User: The target is 3-hydroxydecanoyl-[acyl-carrier-protein] dehydratase from Pseudomonadota.

Target sequence: MVDKRNSYKKEDLDASGRGKLFGENGPPLPSGNMLMMDRITTMTESGGNYDKGFIEAEFDIKPDLWFFSCHFTNDPVMPGCLGLDAMWQLVGFYLGWLGGKGKGRALGVGEVKFTGQVLPTAKKVTYRIHLKRVINRKLIMGVADGEVLVDDKCIYTAKDLKVGLFQDTSSF

Starting antibody Fv, numbered sequentially along each chain: VH: EVQLQQSGAELVKPGASVKLSCTASGFTLSSNRMHWVKQRPEQGLEWIGRINVSEGYIRYDPKFQGKATITADTSSNSAYLQVSSLTSEDTAVYYCAREEQYDEEDSYWGQGTSVTVSS VL: DIQMTQTTSSLSASLGDRVTISCRASQDIEKYLNWYQQKPDGTVKLLIYYHADLQSGVPSRFSGSGSGTDYSLTISNLEQEDVATYFCQQDFIKYTTFGGGTKLEIK

A model of the two together, with the target as the first chain:
């Protein structure tokens, strides 16, 4: 039985990365430098644009974050793909939060638009995830739309983010 | 086995209220969405609303806002529908249905409760 | 609200026939469309979800198709047990709505 809360602190997300939040077979978040959020501030089964679930998470921006020194030298900017990956991380987390078992894998996204950037001078990135469907057949899969905001300005949108949970990944 | 057992038929007078029950067996209502659907004689299906039982979150079709009240009681594993200020338009069969968190096998419907509003 | 229209309210066919039941949404519902069967005794069961995916235990003679605003349910090789009323339902956004139903009878 998962510890199903409506919010999670950094230490909880770190525990998820170690496989210690949603049980032995629950999907972990990434750990270390690949964990793209510091907290989940809202986590519900209702609400969102489709009234089928909602996640809001935050990532504190600091000038010394690892990607600013290498992406790019003398032109620091957060890679857009990390914002996209953060949205997939949250969909996978939601599946585990519902009690789903397996190893999480991004399965795709429909449309992604990048219309702004995250510079070292930003304070905070906010992710919003609007669940559309959770499917449980041979594969547990979540489908959601997502938004990335920097200091309250929307800079990325994603439609039909898809994440699946797999018991066996050997055939990938 | 998953089952939704609904309360028995009701004969009620105009202006009264009725409270219908839907009791789950084979699963717990917590972490489920429960729906109520109305079907008047020889008519189609009308969605009344849904409740997310664990969050206590309820959404109604605007036509039923103020007319219908959906509740749940996790200790009795039951969902309820109250219909107030009954008129002949409320004579119908009322169904409860489970919406699964996952799409597999779990849009399960109760047997329906017949409500007749008669003076 | 998203309106769901089934223009055919009643349909008669013979055993073994292929029948198609249509459903139209008032706006794009992105394939979030389900089909339900209501038997004469009132029993309601899900047949098809997400426009074309067959629910577990449903015979393969049932199939769904469509996109955007236009969807259909096809029953091939019609059997006596298929006598029922068939409803489409959108579950795309906050409110769910049903079509008016198509009653299928065997001549």

All structures and binding changes here are computed predictions, not laboratory measurements.

What happens with heavy-chain Asn52Gln and light-chain Tyr32Trp?

Model: Predicted affinity is about the same, so the parent sequence stays. Heavy-chain Gln52 rests against target Glu45, to which asparagine donates a hydrogen bond. Light-chain Trp32 covers target Lys132 and Arg133 as tyrosine does, suggesting that either aromatic ring fits.

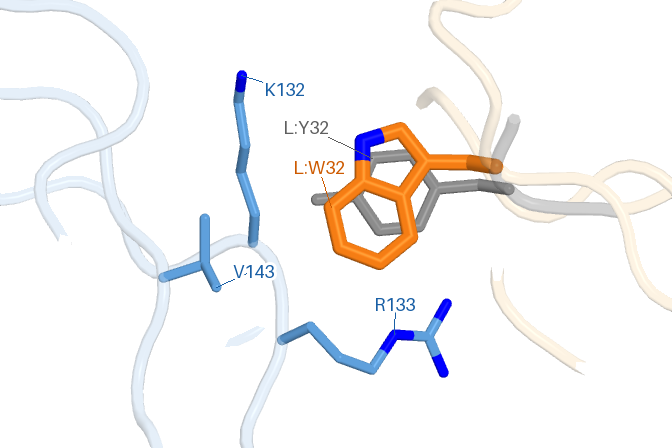
Light-chain Tyr32Trp beside target Lys132 and Arg133, with the old side chain gray, the new one orange and target residues blue. In every panel, a dashed line is a polar contact in that particular model; some don't hold up in repeat predictions, and the text doesn't count them.

User: What about heavy-chain Arg50Gln with light-chain Tyr49Leu?

Model: This mutant ranks far worse and is dropped. In the parent sequence, heavy-chain Arg50 forms a salt bridge with target Asp51, and light-chain Tyr49 packs against and hydrogen-bonds to target Arg137. Losing the charge or the hydroxyl could matter, but the mutant cannot be placed reliably, so its contacts are unknown.

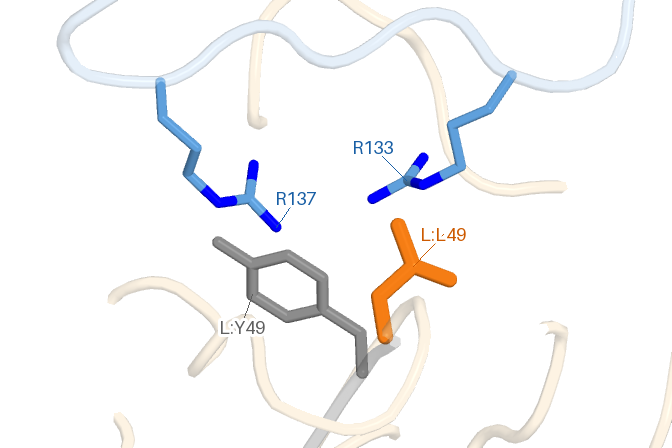
Light-chain Tyr49Leu with target Arg133 and Arg137.

User: And heavy-chain Glu55Val plus Glu104Val?

Model: A large predicted loss rules them out. Heavy-chain Glu55 hydrogen-bonds to target Ser46 and the backbone of Glu45 and Ser46, which valine's side chain cannot do. Heavy-chain Glu104 only grazes target Asn136. That points toward position 55, though there is no dependable model of the mutant complex.

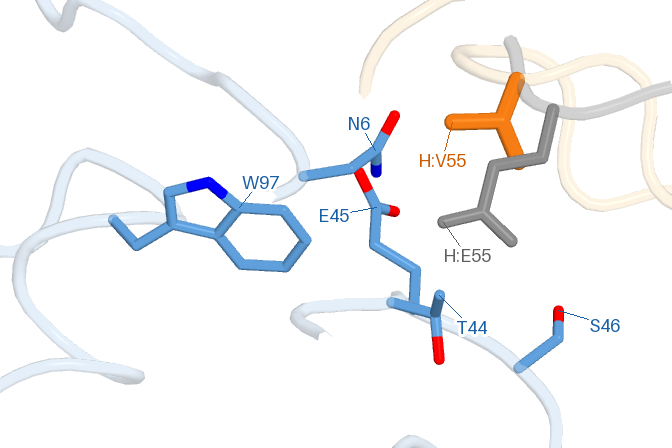
Heavy-chain Glu55Val with target Thr44, Glu45 and Ser46.

User: How do heavy-chain Tyr102His and light-chain Asp91Asn fare?

Model: The mutant is predicted to bind more tightly and becomes the parent sequence. Heavy-chain residue 102 leaves target Val134, Asn136 and Ile140 for Leu98, in a helix. Light-chain residue 91 keeps its backbone hydrogen bond to target Lys52 but loses a salt bridge with Arg133. These contacts do not readily explain the gain.

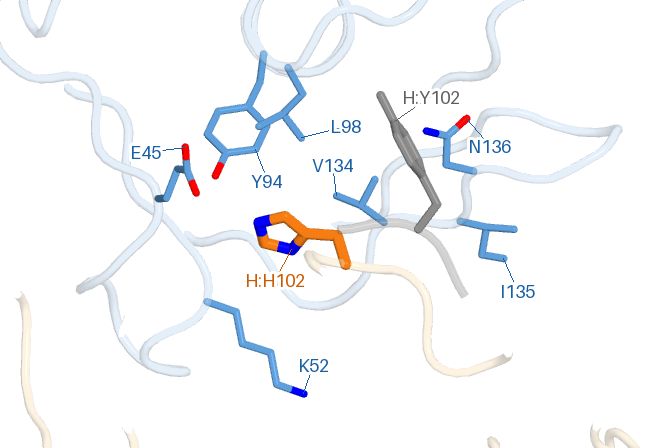
Heavy-chain Tyr102His with target Leu98, Val134 and Asn136.

User: What comes of heavy-chain Glu55Lys and Asp103Gly with light-chain Ile93Pro?

Model: Predicted affinity decreases sharply, and none is kept. Heavy-chain Lys55 merely brushes target Ser46, giving up glutamate's hydrogen bonds. Heavy-chain residue 103 stays peripheral, while light-chain Pro93 gains packing against target Tyr50. The antibody shifts, and other contacts with target Asp51 and Arg137 change. Glu55 again looks important, although it is not changed alone.

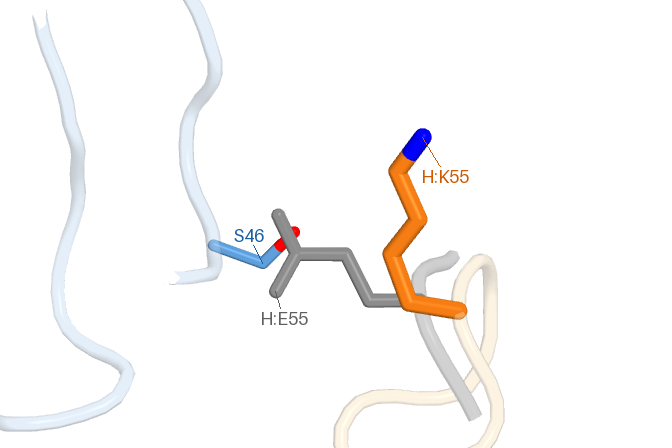
Heavy-chain Glu55Lys near target Ser46, with the old binder overlaid on the new pose.

User: What about heavy-chain Gln101Gly and light-chain Tyr49Met?

Model: They rank about level with the parent sequence, which stays. Heavy-chain residue 101 trades a hydrogen bond to target Glu45 for a backbone pairing with Asn136. Light-chain Met49 lies against target Arg137 without tyrosine's hydrogen bond. The gains and losses may cancel.

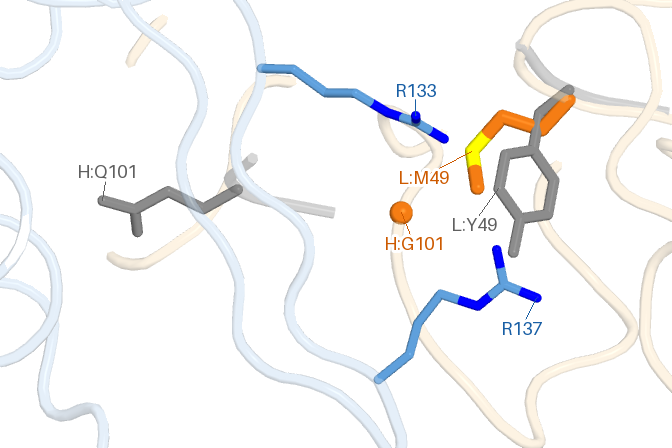
Heavy-chain Gln101Gly and light-chain Tyr49Met with target Arg133 and Arg137, the old binder overlaid on the new pose.

User: And heavy-chain Arg33Tyr with light-chain Tyr50Asp?

Model: This pair is predicted to bind much more weakly and is discarded. Heavy-chain Arg33 hydrogen-bonds to the target backbone at Glu45 and Lys52; tyrosine reaches Glu45 and Asp51 but brings no positive charge to this acidic loop. Light-chain Asp50 replaces packing against target Arg133 with a salt bridge, yet light-chain Asp53 loses its own, so the new bridge may add little.

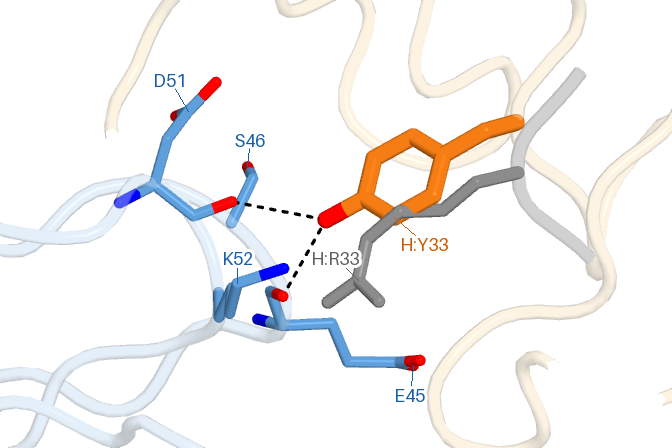
Heavy-chain Arg33Tyr with target Glu45, Asp51 and Lys52.

User: What do heavy-chain Arg33Pro and His102Gly do?

Model: They rank far worse, leaving the parent sequence unchanged. No reliable binding arrangement emerges. Proline cannot donate arginine's hydrogen bonds to the target backbone, and glycine has no side chain to lay against target Leu98. Either might also alter its loop's shape.

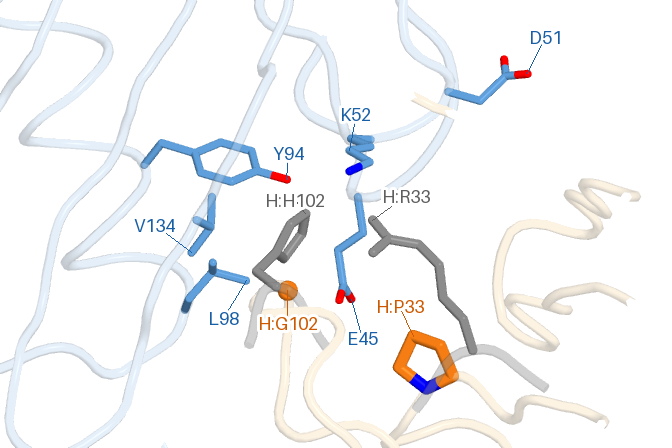
Heavy-chain Arg33Pro and His102Gly with target Glu45, Lys52 and Leu98.

User: How about light-chain Phe92Tyr and Lys94Asn?

Model: The predicted loss is large, so neither carries forward. Light-chain Tyr92 retains packing against target Tyr50 and adds a backbone hydrogen bond to Lys52. However, light-chain Asn94 makes no stable contact, whereas lysine lies along target Asn49 and Asp51. Heavy-chain Tyr57 and Gln101 also lose hydrogen bonds. Asparagine may be too short here.

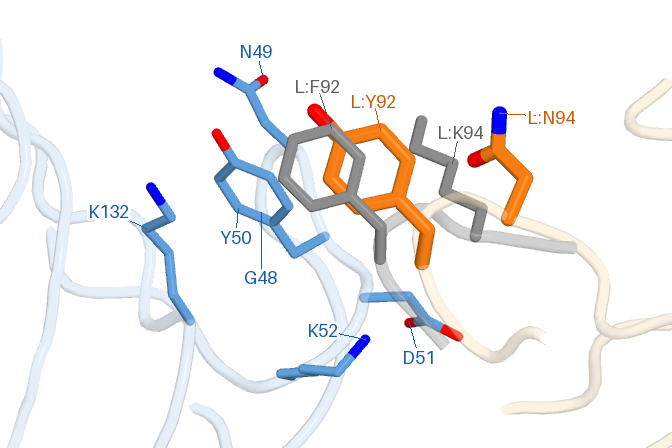
Light-chain Phe92Tyr and Lys94Asn with target Asn49, Tyr50, Asp51 and Lys52.

User: What about heavy-chain Arg50Lys and Gln101Lys with light-chain Phe92Val?

Model: Predicted affinity hardly moves, and the parent sequence stays. Heavy-chain Lys50 preserves the salt bridge with target Asp51, suggesting that either positive residue serves. Heavy-chain Lys101 turns a hydrogen bond to target Glu45 into a salt bridge, and light-chain Val92 still meets target Tyr50 without needing a ring.

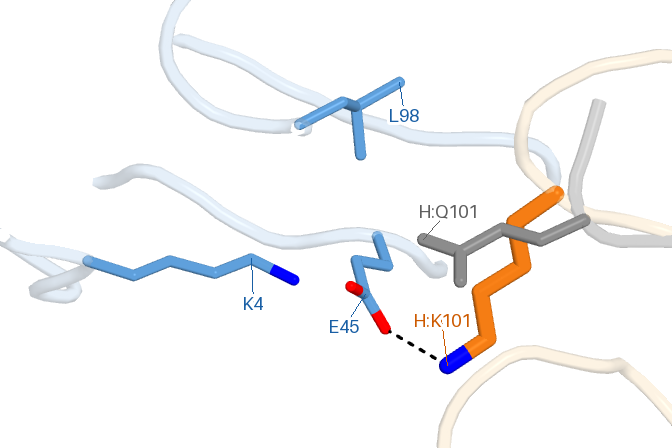
Heavy-chain Gln101Lys with target Glu45 and Leu98.

User: And heavy-chain Gln101Ile with His102Arg?

Model: Predicted affinity increases, making this the parent sequence. Heavy-chain Ile101 packs against target Glu45 instead of hydrogen-bonding, and heavy-chain Arg102 keeps the contact with target Leu98. Heavy-chain Ser54 gains a hydrogen bond to target Glu45, while heavy-chain Asp103 and Glu104 gain bonds to the target backbone at Asn136 and Val134. The mutated loop may sit better, but neither mutation can be credited alone.

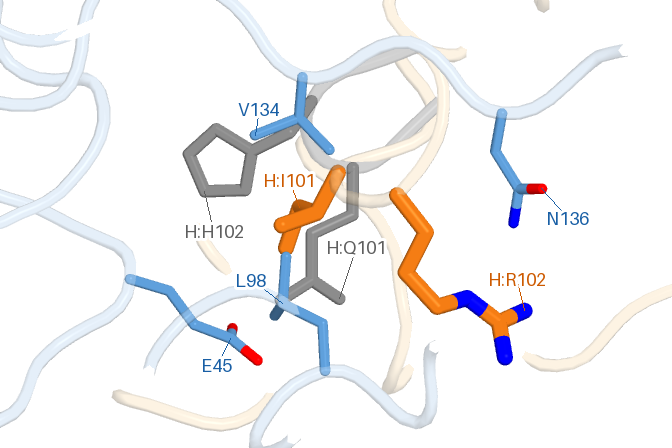
Heavy-chain Gln101Ile and His102Arg with target Glu45 and Leu98, the old binder overlaid on the new pose.

User: What happens with light-chain Asn91Asp and Lys94Asn?

Model: The mutant ranks far worse and is set aside. Light-chain Asp91 keeps the backbone hydrogen bond to target Lys52 and adds a salt bridge. Light-chain Asn94 loses contact with target Asp51, and heavy-chain Tyr57 loses its hydrogen bond there. That repeated pattern implicates Lys94Asn, though restoring Asp91 may contribute.

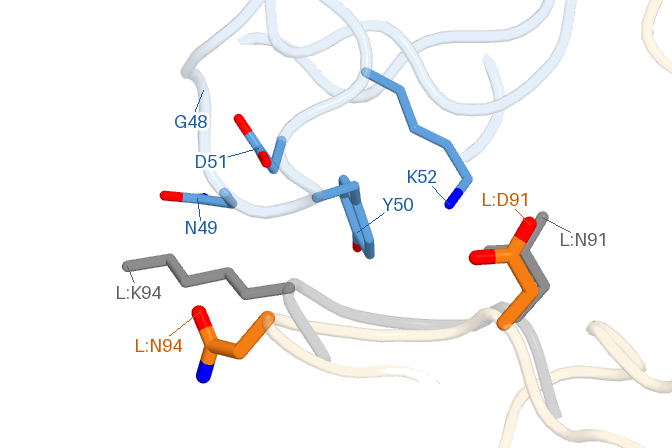
Light-chain Asn91Asp and Lys94Asn with target Asp51 and Lys52.

User: How do heavy-chain Asn52Val and Glu104Thr fare with light-chain Phe92Leu?

Model: Together they bring a predicted gain and form the new parent sequence. Heavy-chain Val52 exchanges a hydrogen bond to target Glu45 for packing against Glu45 and Ser46. Heavy-chain Thr104 gives up a salt bridge with target Arg133 but keeps the backbone pairing with Val134, adding packing and another hydrogen bond there. Light-chain Leu92 still contacts target Tyr50. Compact, branched side chains may fit these surfaces more closely.

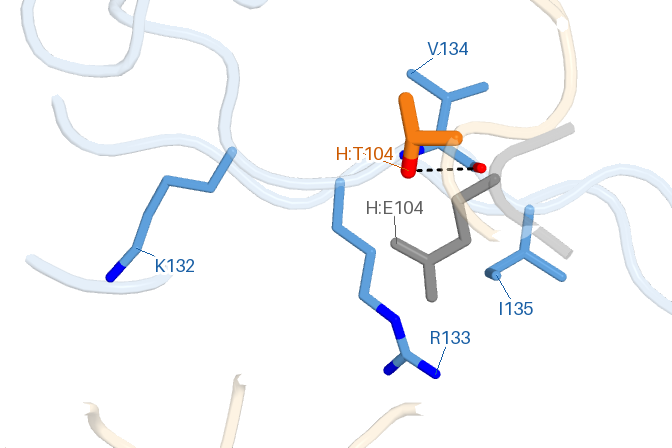
Heavy-chain Glu104Thr with target Arg133, Val134 and Ile135.

User: And light-chain Gln55Tyr, Leu92Met and Lys94Leu?

Model: This mutant is predicted to bind more weakly and is not kept. Light-chain Tyr55 leans on target Arg137 without glutamine's hydrogen bond, and light-chain Met92 only skims target Tyr50. Light-chain Leu94 still meets target Asp51 but loses Asn49 and carries no charge. Any of these could contribute.

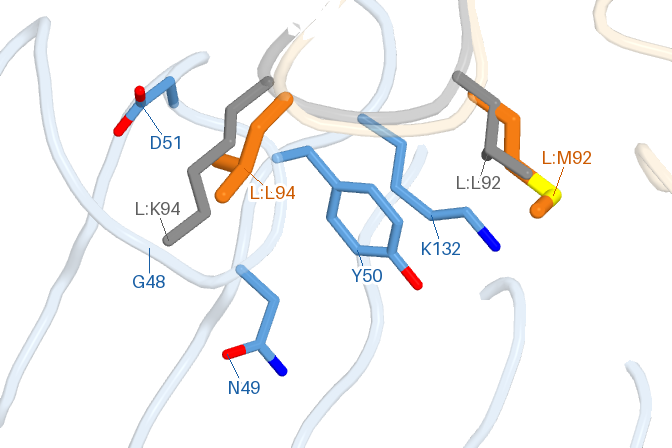
Light-chain Leu92Met and Lys94Leu with target Asn49, Tyr50 and Asp51.

User: Which design ranks best overall, and what does this target want?

Model: The best carries heavy-chain Asn52Val, Gln101Ile, Tyr102Arg and Glu104Thr with light-chain Asp91Asn and Phe92Leu. It ranks far better than the start, and its interface is confidently predicted.

Final sequence: VH: EVQLQQSGAELVKPGASVKLSCTASGFTLSSNRMHWVKQRPEQGLEWIGRIVVSEGYIRYDPKFQGKATITADTSSNSAYLQVSSLTSEDTAVYYCAREEIRDTEDSYWGQGTSVTVSS VL: DIQMTQTTSSLSASLGDRVTISCRASQDIEKYLNWYQQKPDGTVKLLIYYHADLQSGVPSRFSGSGSGTDYSLTISNLEQEDVATYFCQQNLIKYTTFGGGTKLEIK

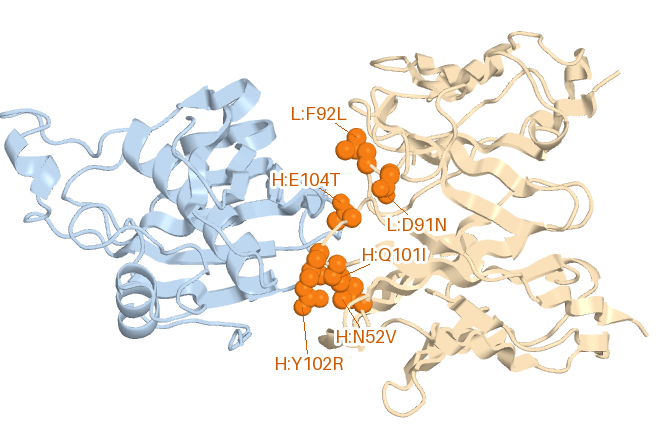
The whole final complex, with the target pale blue, the binder pale orange and side chains that differ from the start as orange spheres.

Around the target loop from Glu45 to Lys52, the predictions favor positive side chains at heavy-chain 33 and 50 and light-chain 94, plus hydrogen bonding from heavy-chain Glu55. Branched hydrophobic residues suit heavy-chain 52 and 101 and light-chain 92, alongside neutral light-chain Asn91.

Along target Arg133 to Arg137, they favor heavy-chain Thr104 bonding to the backbone, acidic partners such as heavy-chain Asp103 and light-chain Asp53, and hydrogen bonds from light-chain Tyr49 and Gln55. Nearby, heavy-chain Arg102 reaches target Leu98.

The predictions argue against replacing heavy-chain Arg33 or Glu55, neutralizing heavy-chain 50, shortening light-chain Lys94, or adding salt bridges at the expense of existing contacts. Because every mutant combines mutations, each single-position preference remains an inference.